Interviewer: What surface does the binder cover on this target, a J domain-containing protein from Bilateria?

Designer: A helical face rich in lysine and arginine, and a neighboring patch of phenylalanine, methionine and acidic residues. Every structure and outcome here is computed, not measured.

Interviewer: The target sequence is: LDYYNVLEIAQTANEGEIKKAYRKMALKWHPDKNPGNKEEAEAKFKEISEAYEVLSDKEKREIYNKYGKNGLTNGQAQAHFNHFTFRDPFDVFREVFESMDPFVDFFTPCL

The starting nanobody is: QVQLVESGGGVVQAGGSLRLSCAASGSTDGIDFMAWYRQAPGNVRRLVAAIFVRGGIPNYEDSVRGRFTISRDNAENTVSLQMNSLKPEDTAIYYCNVIIVDEEPDELYDSWGQGTQVTVSS

Folding the sequences together gives this model.
Amino acid sequence: LDYYNVLEIAQTANEGEIKKAYRKMALKWHPDKNPGNKEEAEAKFKEISEAYEVLSDKEKREIYNKYGKNGLTNGQAQAHFNHFTFRDPFDVFREVFESMDPFVDFFTPCL
Amino acid sequence: QVQLVESGGGVVQAGGSLRLSCAASGSTDGIDFMAWYRQAPGNVRRLVAAIFVRGGIPNYEDSVRGRFTISRDNAENTVSLQMNSLKPEDTAIYYCNVIIVDEEPDELYDSWGQGTQVTVSS
Repeated sequence: LDYYNVLEIAQTANEGEIKKAYRKMALKWHPDKNPGNKEEAEAKFKEISEAYEVLSDKEKREIYNKYGKNGLTNGQAQAHFNHFTFRDPFDVFREVFESMDPFVDFFTPCL
Repeated sequence: QVQLVESGGGVVQAGGSLRLSCAASGSTDGIDFMAWYRQAPGNVRRLVAAIFVRGGIPNYEDSVRGRFTISRDNAENTVSLQMNSLKPEDTAIYYCNVIIVDEEPDELYDSWGQGTQVTVSS
């Protein structure tokens, strides 16, 4: 829903599409690329990071699809989300760009 | 469409140096990100060094910081990696990567070089 709009992807997006969308949006809104509007860029970058953390994790995505943001934040959806917190957006960025999986990151869209 | 031509790989003794070069051609307007990755057998490609085209400090993998230097020639759309004090664990295929993020259409385009082998013997 809201996270799918943040990354500008369909609700049917696969792992590769989610990661590619994250990379696009994260580079577009990276504070270093947006020096004249750093506060807005940081806010967007944070939203993009949060969307990726939820949508890239199969279990969190399933809860989000079923219950929306409320399922993630109220802690009542499943016990394993009682302690969920979002990471520093720059740590998410580093993790995504630090390594590349050829079957997810480099595979052509035609499967 | 961006084409990347890599050069400078080879075999070198531990402690030695190599300079990798990557020339981008074709539709090079809008390149946002230039990087070197490396891949050892059985592993995924891992970032070695990266630079944003429009500023920022170059980023380095911790294991190469102080030994490797990424640089960009603005006039030639070329990114280089100077590798000093090479160690056997630096042995890998090194790949040049550029990323273009367009706004119309709103798309990300990856380009990768063919890879160049760097082998560091003890």

Numbering runs sequentially along each chain, without an antibody scheme. What about mutating the binder's aspartate 32 to asparagine, valine 101 to isoleucine and glutamate 107 to aspartate?

Designer: On the target, they respectively form a salt bridge with Lys33, pack against Lys24 and Leu27, and graze Lys20 and Lys24. The modelled interface holds level, so the start remains the incumbent, our best design so far. Asn32 hydrogen-bonds to Lys33, Ile101 adds Lys28, and Asp107 pairs with Lys20, perhaps offsetting the lost bridge.

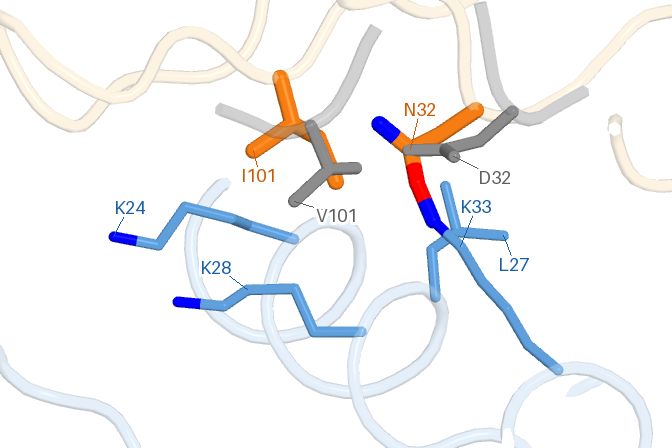
Valine 101 to isoleucine and aspartate 32 to asparagine, with old side chains gray, new ones orange, and target Lys24, Leu27, Lys28 and Lys33 blue. Each close-up shows one of several predicted models, with close polar atoms joined by dashes; a bond that most other predictions lack is treated as absent in the text.

Interviewer: And isoleucine 99 to methionine, aspartate 106 to valine and glutamate 107 to arginine, in CDR3?

Designer: Ile99 rests on target Leu27, Asp106 pairs with Lys24 near Glu8, and Glu107 grazes the lysines. The calculation strongly disfavors this mutant, giving no reliable pose. Removing two acids and adding arginine probably suits this positive helix poorly.

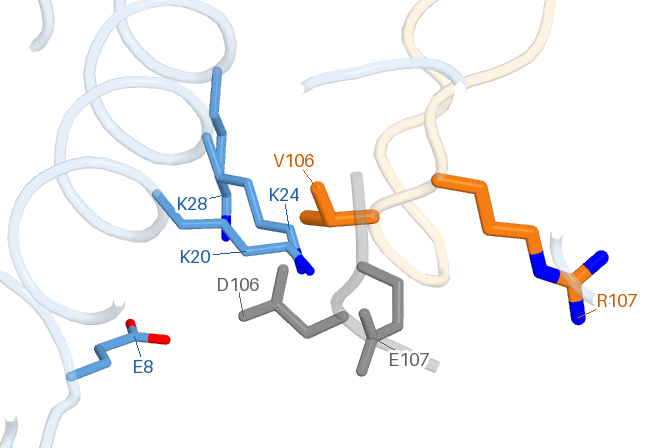
Aspartate 106 to valine and glutamate 107 to arginine, near target Glu8, Lys20, Lys24 and Lys28.

Interviewer: Arginine 54 to aspartate and glycine 56 to alanine, in CDR2?

Designer: Arg54 has no consistent partner, and Gly56 brushes the target's Asp32. The modelled interface deteriorates, and the pose is uncertain. The new acid might repel that aspartate, or the loop may need glycine's flexibility.

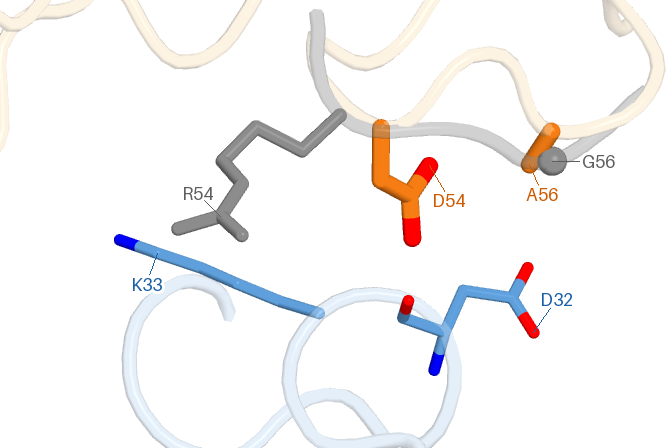
Arginine 54 to aspartate and glycine 56 to alanine on the earlier pose, near target Asp32 and Lys33.

Interviewer: Phenylalanine 52 to glutamine, with arginine 54 to alanine?

Designer: Phe52 packs against target Phe93, while Arg54 lacks a regular contact. Binding is predicted to weaken greatly, with no dependable pose. Losing the aromatic ring is the likelier cause.

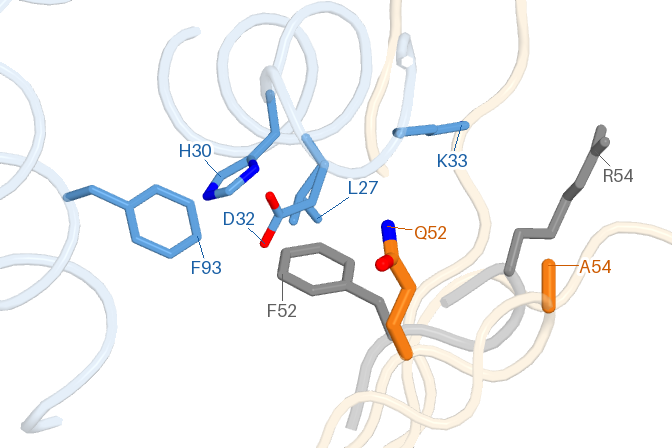
Phenylalanine 52 to glutamine and arginine 54 to alanine on the earlier pose, near target Leu27, Lys33 and Phe93.

Interviewer: Phenylalanine 52 to histidine, valine 101 to tyrosine and leucine 108 to glutamine?

Designer: Phe52 meets target Phe93, Val101 meets Lys24 and Leu27, and Leu108 lies along Lys20, Arg23 and Lys24. The modelled interface deteriorates sharply, leaving placement unresolved. All three nonpolar side chains become more polar, plausibly spoiling their packing.

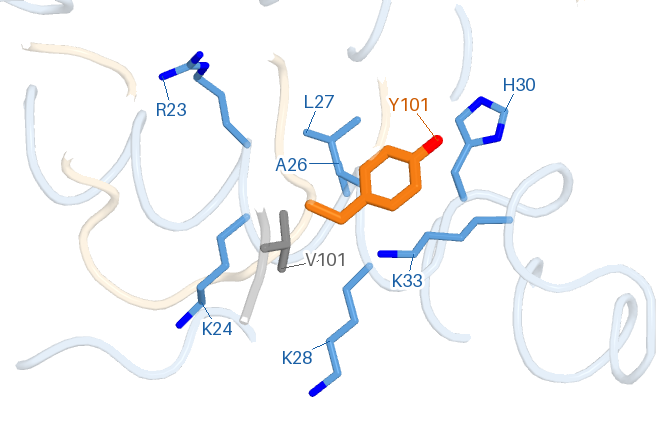
Valine 101 to tyrosine on the earlier pose, near target Lys24, Leu27 and Lys28.

Interviewer: Phenylalanine 33 to tyrosine, valine 101 to isoleucine and glutamate 107 to aspartate?

Designer: Phe33 sits against target Phe97, Val101 against Lys24 and Leu27, and Glu107 just reaches the lysines. The calculation favors this mutant, which becomes the incumbent. Tyr33 spans Leu27 and Phe97, Ile101 contacts Leu27 and Lys28, and Asp107 bridges to Lys20. Elsewhere, binder Arg46 pairs with target Glu98, and Phe52 reaches Lys33. Tyrosine may make the difference, though the earlier mutant sharing the other two mutations also altered position 32.

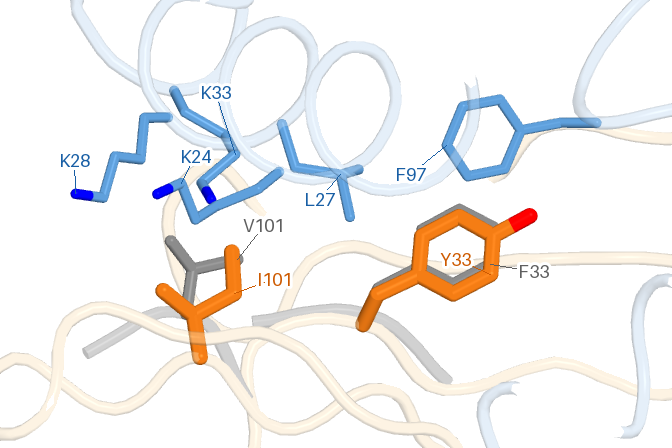
Valine 101 to isoleucine and phenylalanine 33 to tyrosine, near target Leu27, Lys28 and Phe97.

Interviewer: Aspartate 32 to leucine, phenylalanine 52 to leucine and tyrosine 109 to asparagine?

Designer: Binder Asp32 pairs with target Lys33, Phe52 now covers Leu27, His30 and Lys33, and Tyr109 has no lasting contact. Predicted binding weakens markedly, without a trustworthy pose. Leucine may be a poor substitute for Phe52's broad ring.

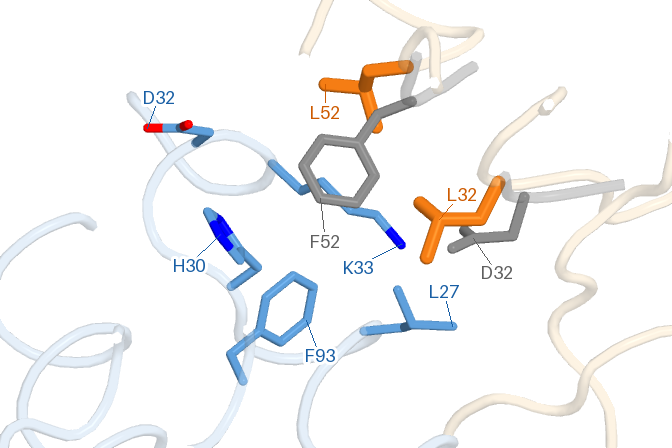
Phenylalanine 52 to leucine and aspartate 32 to leucine on the earlier pose, near target Leu27, His30 and Lys33.

Interviewer: Isoleucine 101 to aspartate and aspartate 107 to alanine?

Designer: Ile101 packs against target Leu27 and Lys28, and Asp107 pairs with Lys20. This mutant is heavily disfavored by the calculation, and no clear pose emerges. It presumably puts charge against leucine while giving up a salt bridge.

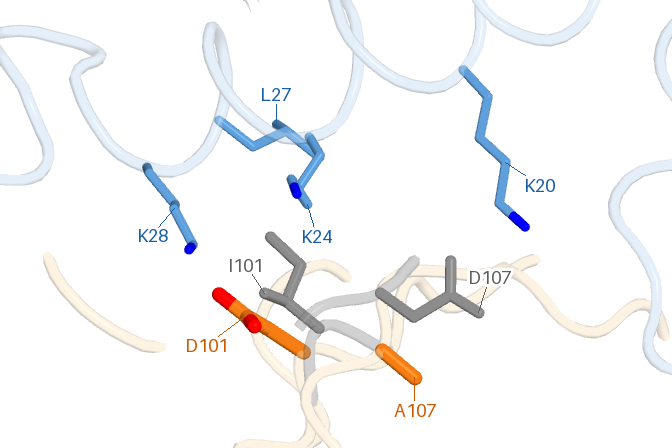
Isoleucine 101 to aspartate and aspartate 107 to alanine on the earlier pose, near target Lys20, Leu27 and Lys28.

Interviewer: Aspartate 106 to tryptophan and leucine 108 to glutamine?

Designer: Asp106 bridges target Lys24 and Lys28. Leu108 packs against Arg23 and Lys24, with a backbone hydrogen bond to Lys20. The modelled interface deteriorates badly, with no settled pose. Lost charge pairing and poorer nonpolar packing could both contribute.

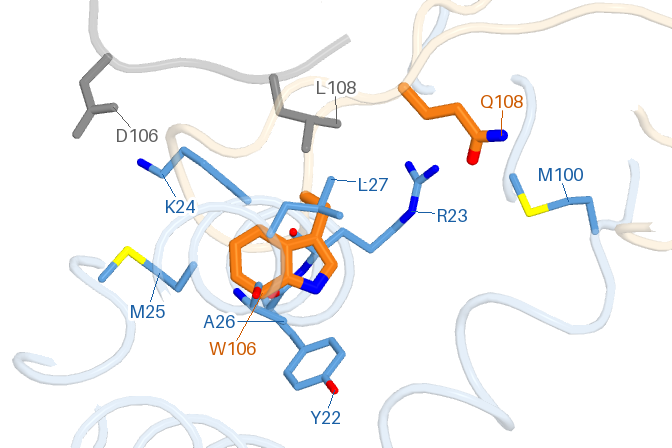
Aspartate 106 to tryptophan and leucine 108 to glutamine on the earlier pose, near target Arg23, Lys24 and Leu27.

Interviewer: Glycine 55 to aspartate and isoleucine 99 to leucine?

Designer: Gly55 skims the target's Asp32, and Ile99 contacts Leu27. Binding is predicted to weaken substantially, and the pose is unreliable. Neighboring acids may repel, or isoleucine's branching may matter.

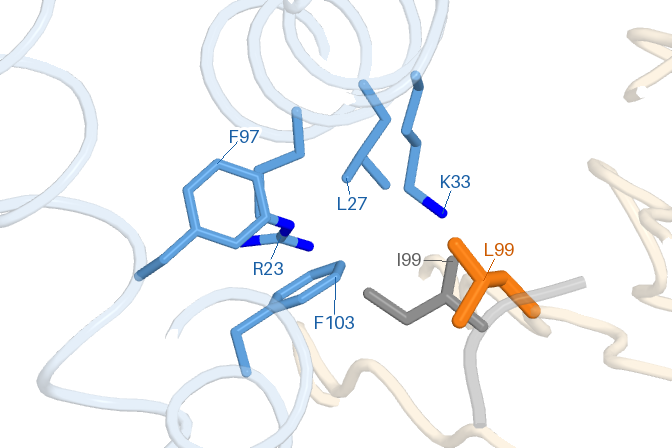
Isoleucine 99 to leucine, near target Arg23, Leu27 and Phe97.

Interviewer: Aspartate 32 to tyrosine and arginine 54 to asparagine?

Designer: Both meet target Lys33, the aspartate through a salt bridge and the arginine only lightly. The calculation strongly disfavors the pair and finds no firm placement. Asparagine was tolerated at 32, so tyrosine's bulk is a likelier problem than the missing charge.

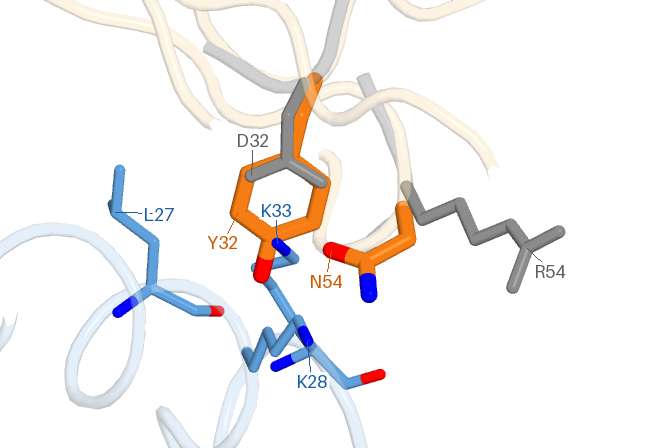
Aspartate 32 to tyrosine and arginine 54 to asparagine on the earlier pose, near target Leu27, Lys28 and Lys33.

Interviewer: Valine 53 to alanine and isoleucine 57 to arginine?

Designer: Neither CDR2 residue contacts the target consistently. The modelled interface improves, and both mutations join the incumbent. Ala53 still has no partner, but Arg57 forms a salt bridge with target Asp32. That pairing probably helps, though neither mutation appears alone.

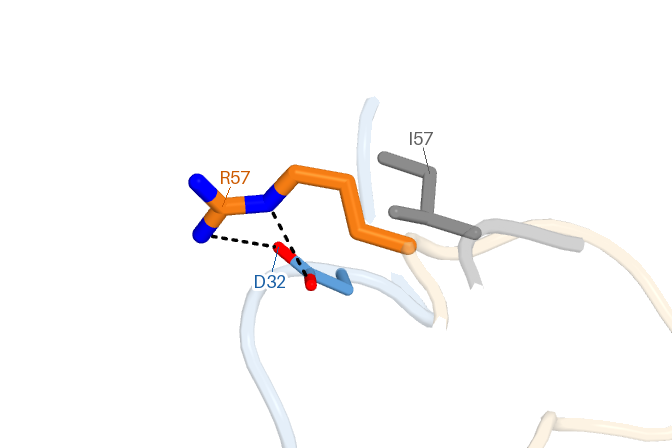
Isoleucine 57 to arginine, beside target Asp32.

Interviewer: Aspartate 32 to asparagine and arginine 54 to serine?

Designer: The aspartate pairs with target Lys33, which the arginine grazes. Binding is predicted to strengthen, making this the incumbent. Ser54 packs against Lys33, Asn32 only brushes Leu27 and Lys33, and binder Arg46 loses its contact with target Ser99. Removing a positive charge near lysine may help, but the contacts don't fully explain the gain.

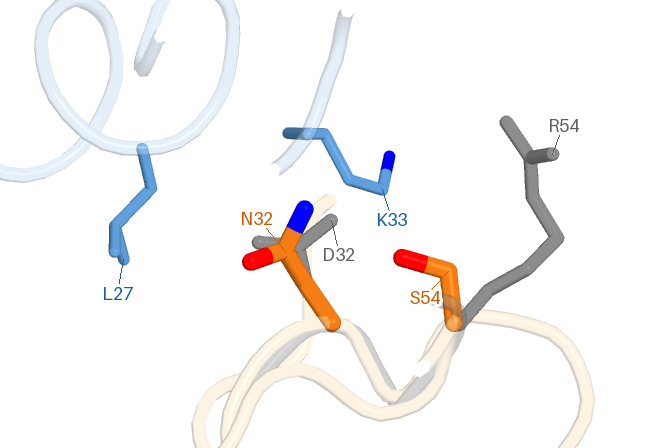
Aspartate 32 to asparagine and arginine 54 to serine, near target Leu27 and Lys33.

Interviewer: Asparagine 32 to threonine, tyrosine 33 to isoleucine and isoleucine 101 to tyrosine?

Designer: Asn32 grazes target Leu27 and Lys33, Tyr33 covers Leu27, Phe93 and Phe97, and Ile101 meets Lys24, Leu27 and Lys28. The modelled interface deteriorates steeply, with no credible pose. Position 33 may need its ring, while 101 may lack room for one.

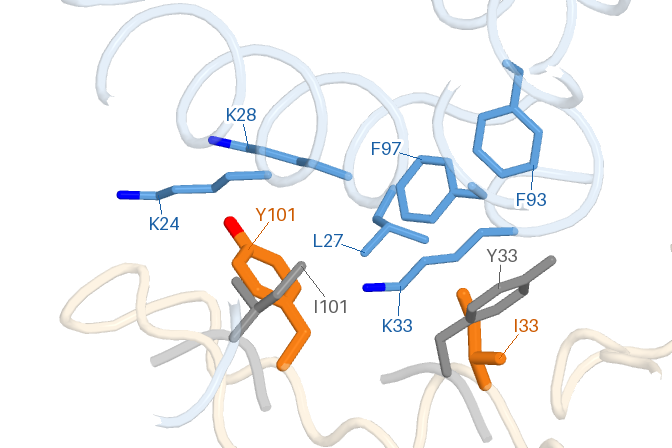
Tyrosine 33 to isoleucine and isoleucine 101 to tyrosine, near target Leu27, Lys28, Phe93 and Phe97.

Interviewer: Phenylalanine 52 to tyrosine and arginine 57 to tyrosine?

Designer: Phe52 contacts target Leu27, His30, Asp32 and Lys33, and Arg57 pairs with that aspartate. Predicted binding weakens greatly. Tyr52 keeps Leu27 and His30 but trades the others for Phe93, and Tyr57 merely skims Asp32. Binder Tyr33, Arg46 and Ile99 lose target Phe93, Glu98 and Phe97 respectively, suggesting that the disturbance spreads beyond the broken bridge.

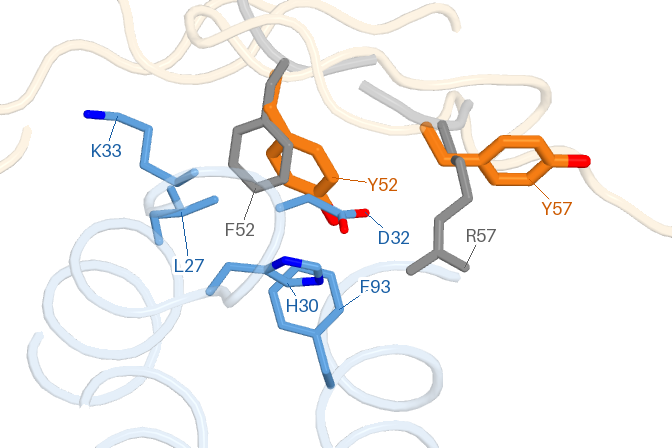
Phenylalanine 52 to tyrosine and arginine 57 to tyrosine, near target His30, Asp32 and Phe93.

Interviewer: Tyrosine 33 to arginine and aspartate 106 to serine?

Designer: Tyr33 covers target Leu27, Phe93 and Phe97, and Asp106 bridges Lys24 and Lys28. The calculation disfavors this by a wide margin, leaving the pose in doubt. Arginine probably suits the hydrophobic patch poorly, and serine cannot balance the lysines' charge.

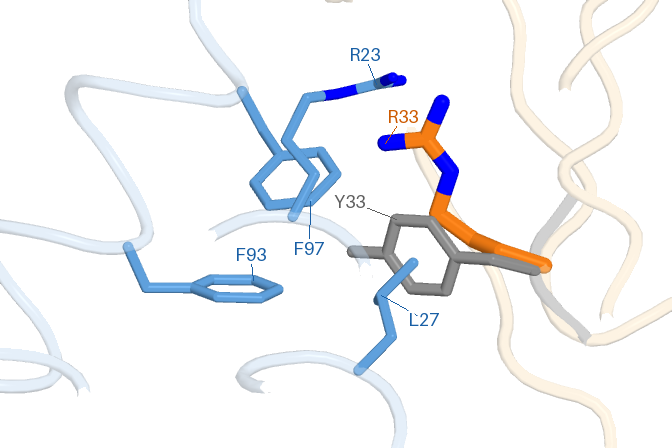
Tyrosine 33 to arginine on the earlier pose, near target Leu27, Phe93 and Phe97.

Interviewer: Tyrosine 33 to glutamate and aspartate 106 to phenylalanine?

Designer: They start from that same hydrophobic patch and lysine pair. The modelled interface deteriorates severely, and the binder sits differently. Glu33 contacts target Lys20 and pairs with Arg23, while Phe106 packs against Lys28 and Lys33. Exchanging aromatic and acidic character seemingly mismatches both original sites.

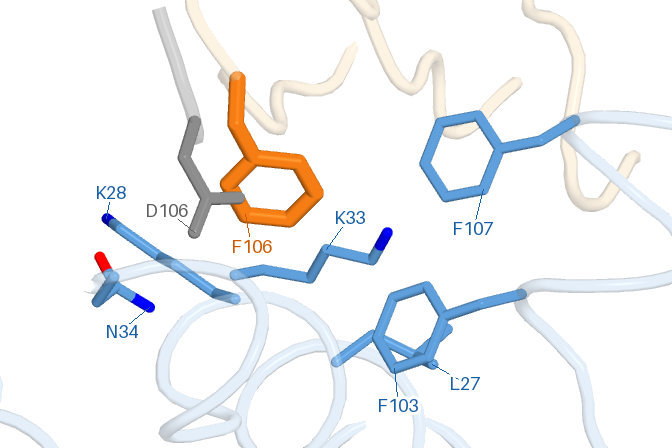
Aspartate 106 to phenylalanine, with the old binder laid onto the new pose, near target Leu27, Lys28 and Lys33.

Interviewer: Which design comes out best?

Designer: The one carrying Asn32, Tyr33, Ala53, Ser54, Arg57, Ile101 and Asp107. The calculation favors it greatly over the start, with moderate confidence in its interface. Its sequence is: QVQLVESGGGVVQAGGSLRLSCAASGSTDGINYMAWYRQAPGNVRRLVAAIFASGGRPNYEDSVRGRFTISRDNAENTVSLQMNSLKPEDTAIYYCNVIIIDEEPDDLYDSWGQGTQVTVSS

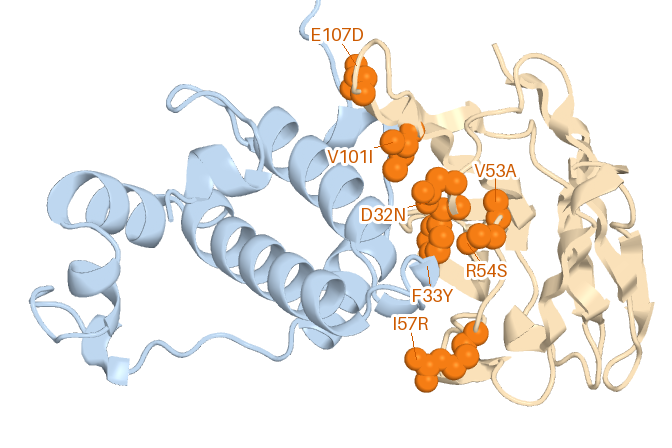
The final complex, with the target pale blue, the binder pale orange and changed side chains as orange spheres.

Interviewer: What does this target want from a binder?

Designer: The predictions favor aromatic and branched nonpolar side chains around target Leu27: Tyr33, which also covers Phe93 and Phe97, plus Phe52, Ile99 and Ile101. Along the positive helix they favor Leu108 for packing and acids at 106, 107 and 110, meeting Lys24 and Lys28, Lys20, and Arg23 respectively. Arg57 complements target Asp32, and small polar residues suit binder positions 32 and 54.

The framework, never mutated here, holds the target's stretch from Phe97 to Pro102 through Tyr37, Val44 through Leu47, and Trp112, using packing, backbone hydrogen bonds and Arg46's bridge to Glu98.

Since the mutations come in groups, individual blame is uncertain. Still, the predictions argue against replacing Phe52 or Asp106, putting charge at 33 or 101, adding bulk at 32 or a ring at 101, and placing acids near the target's Asp32.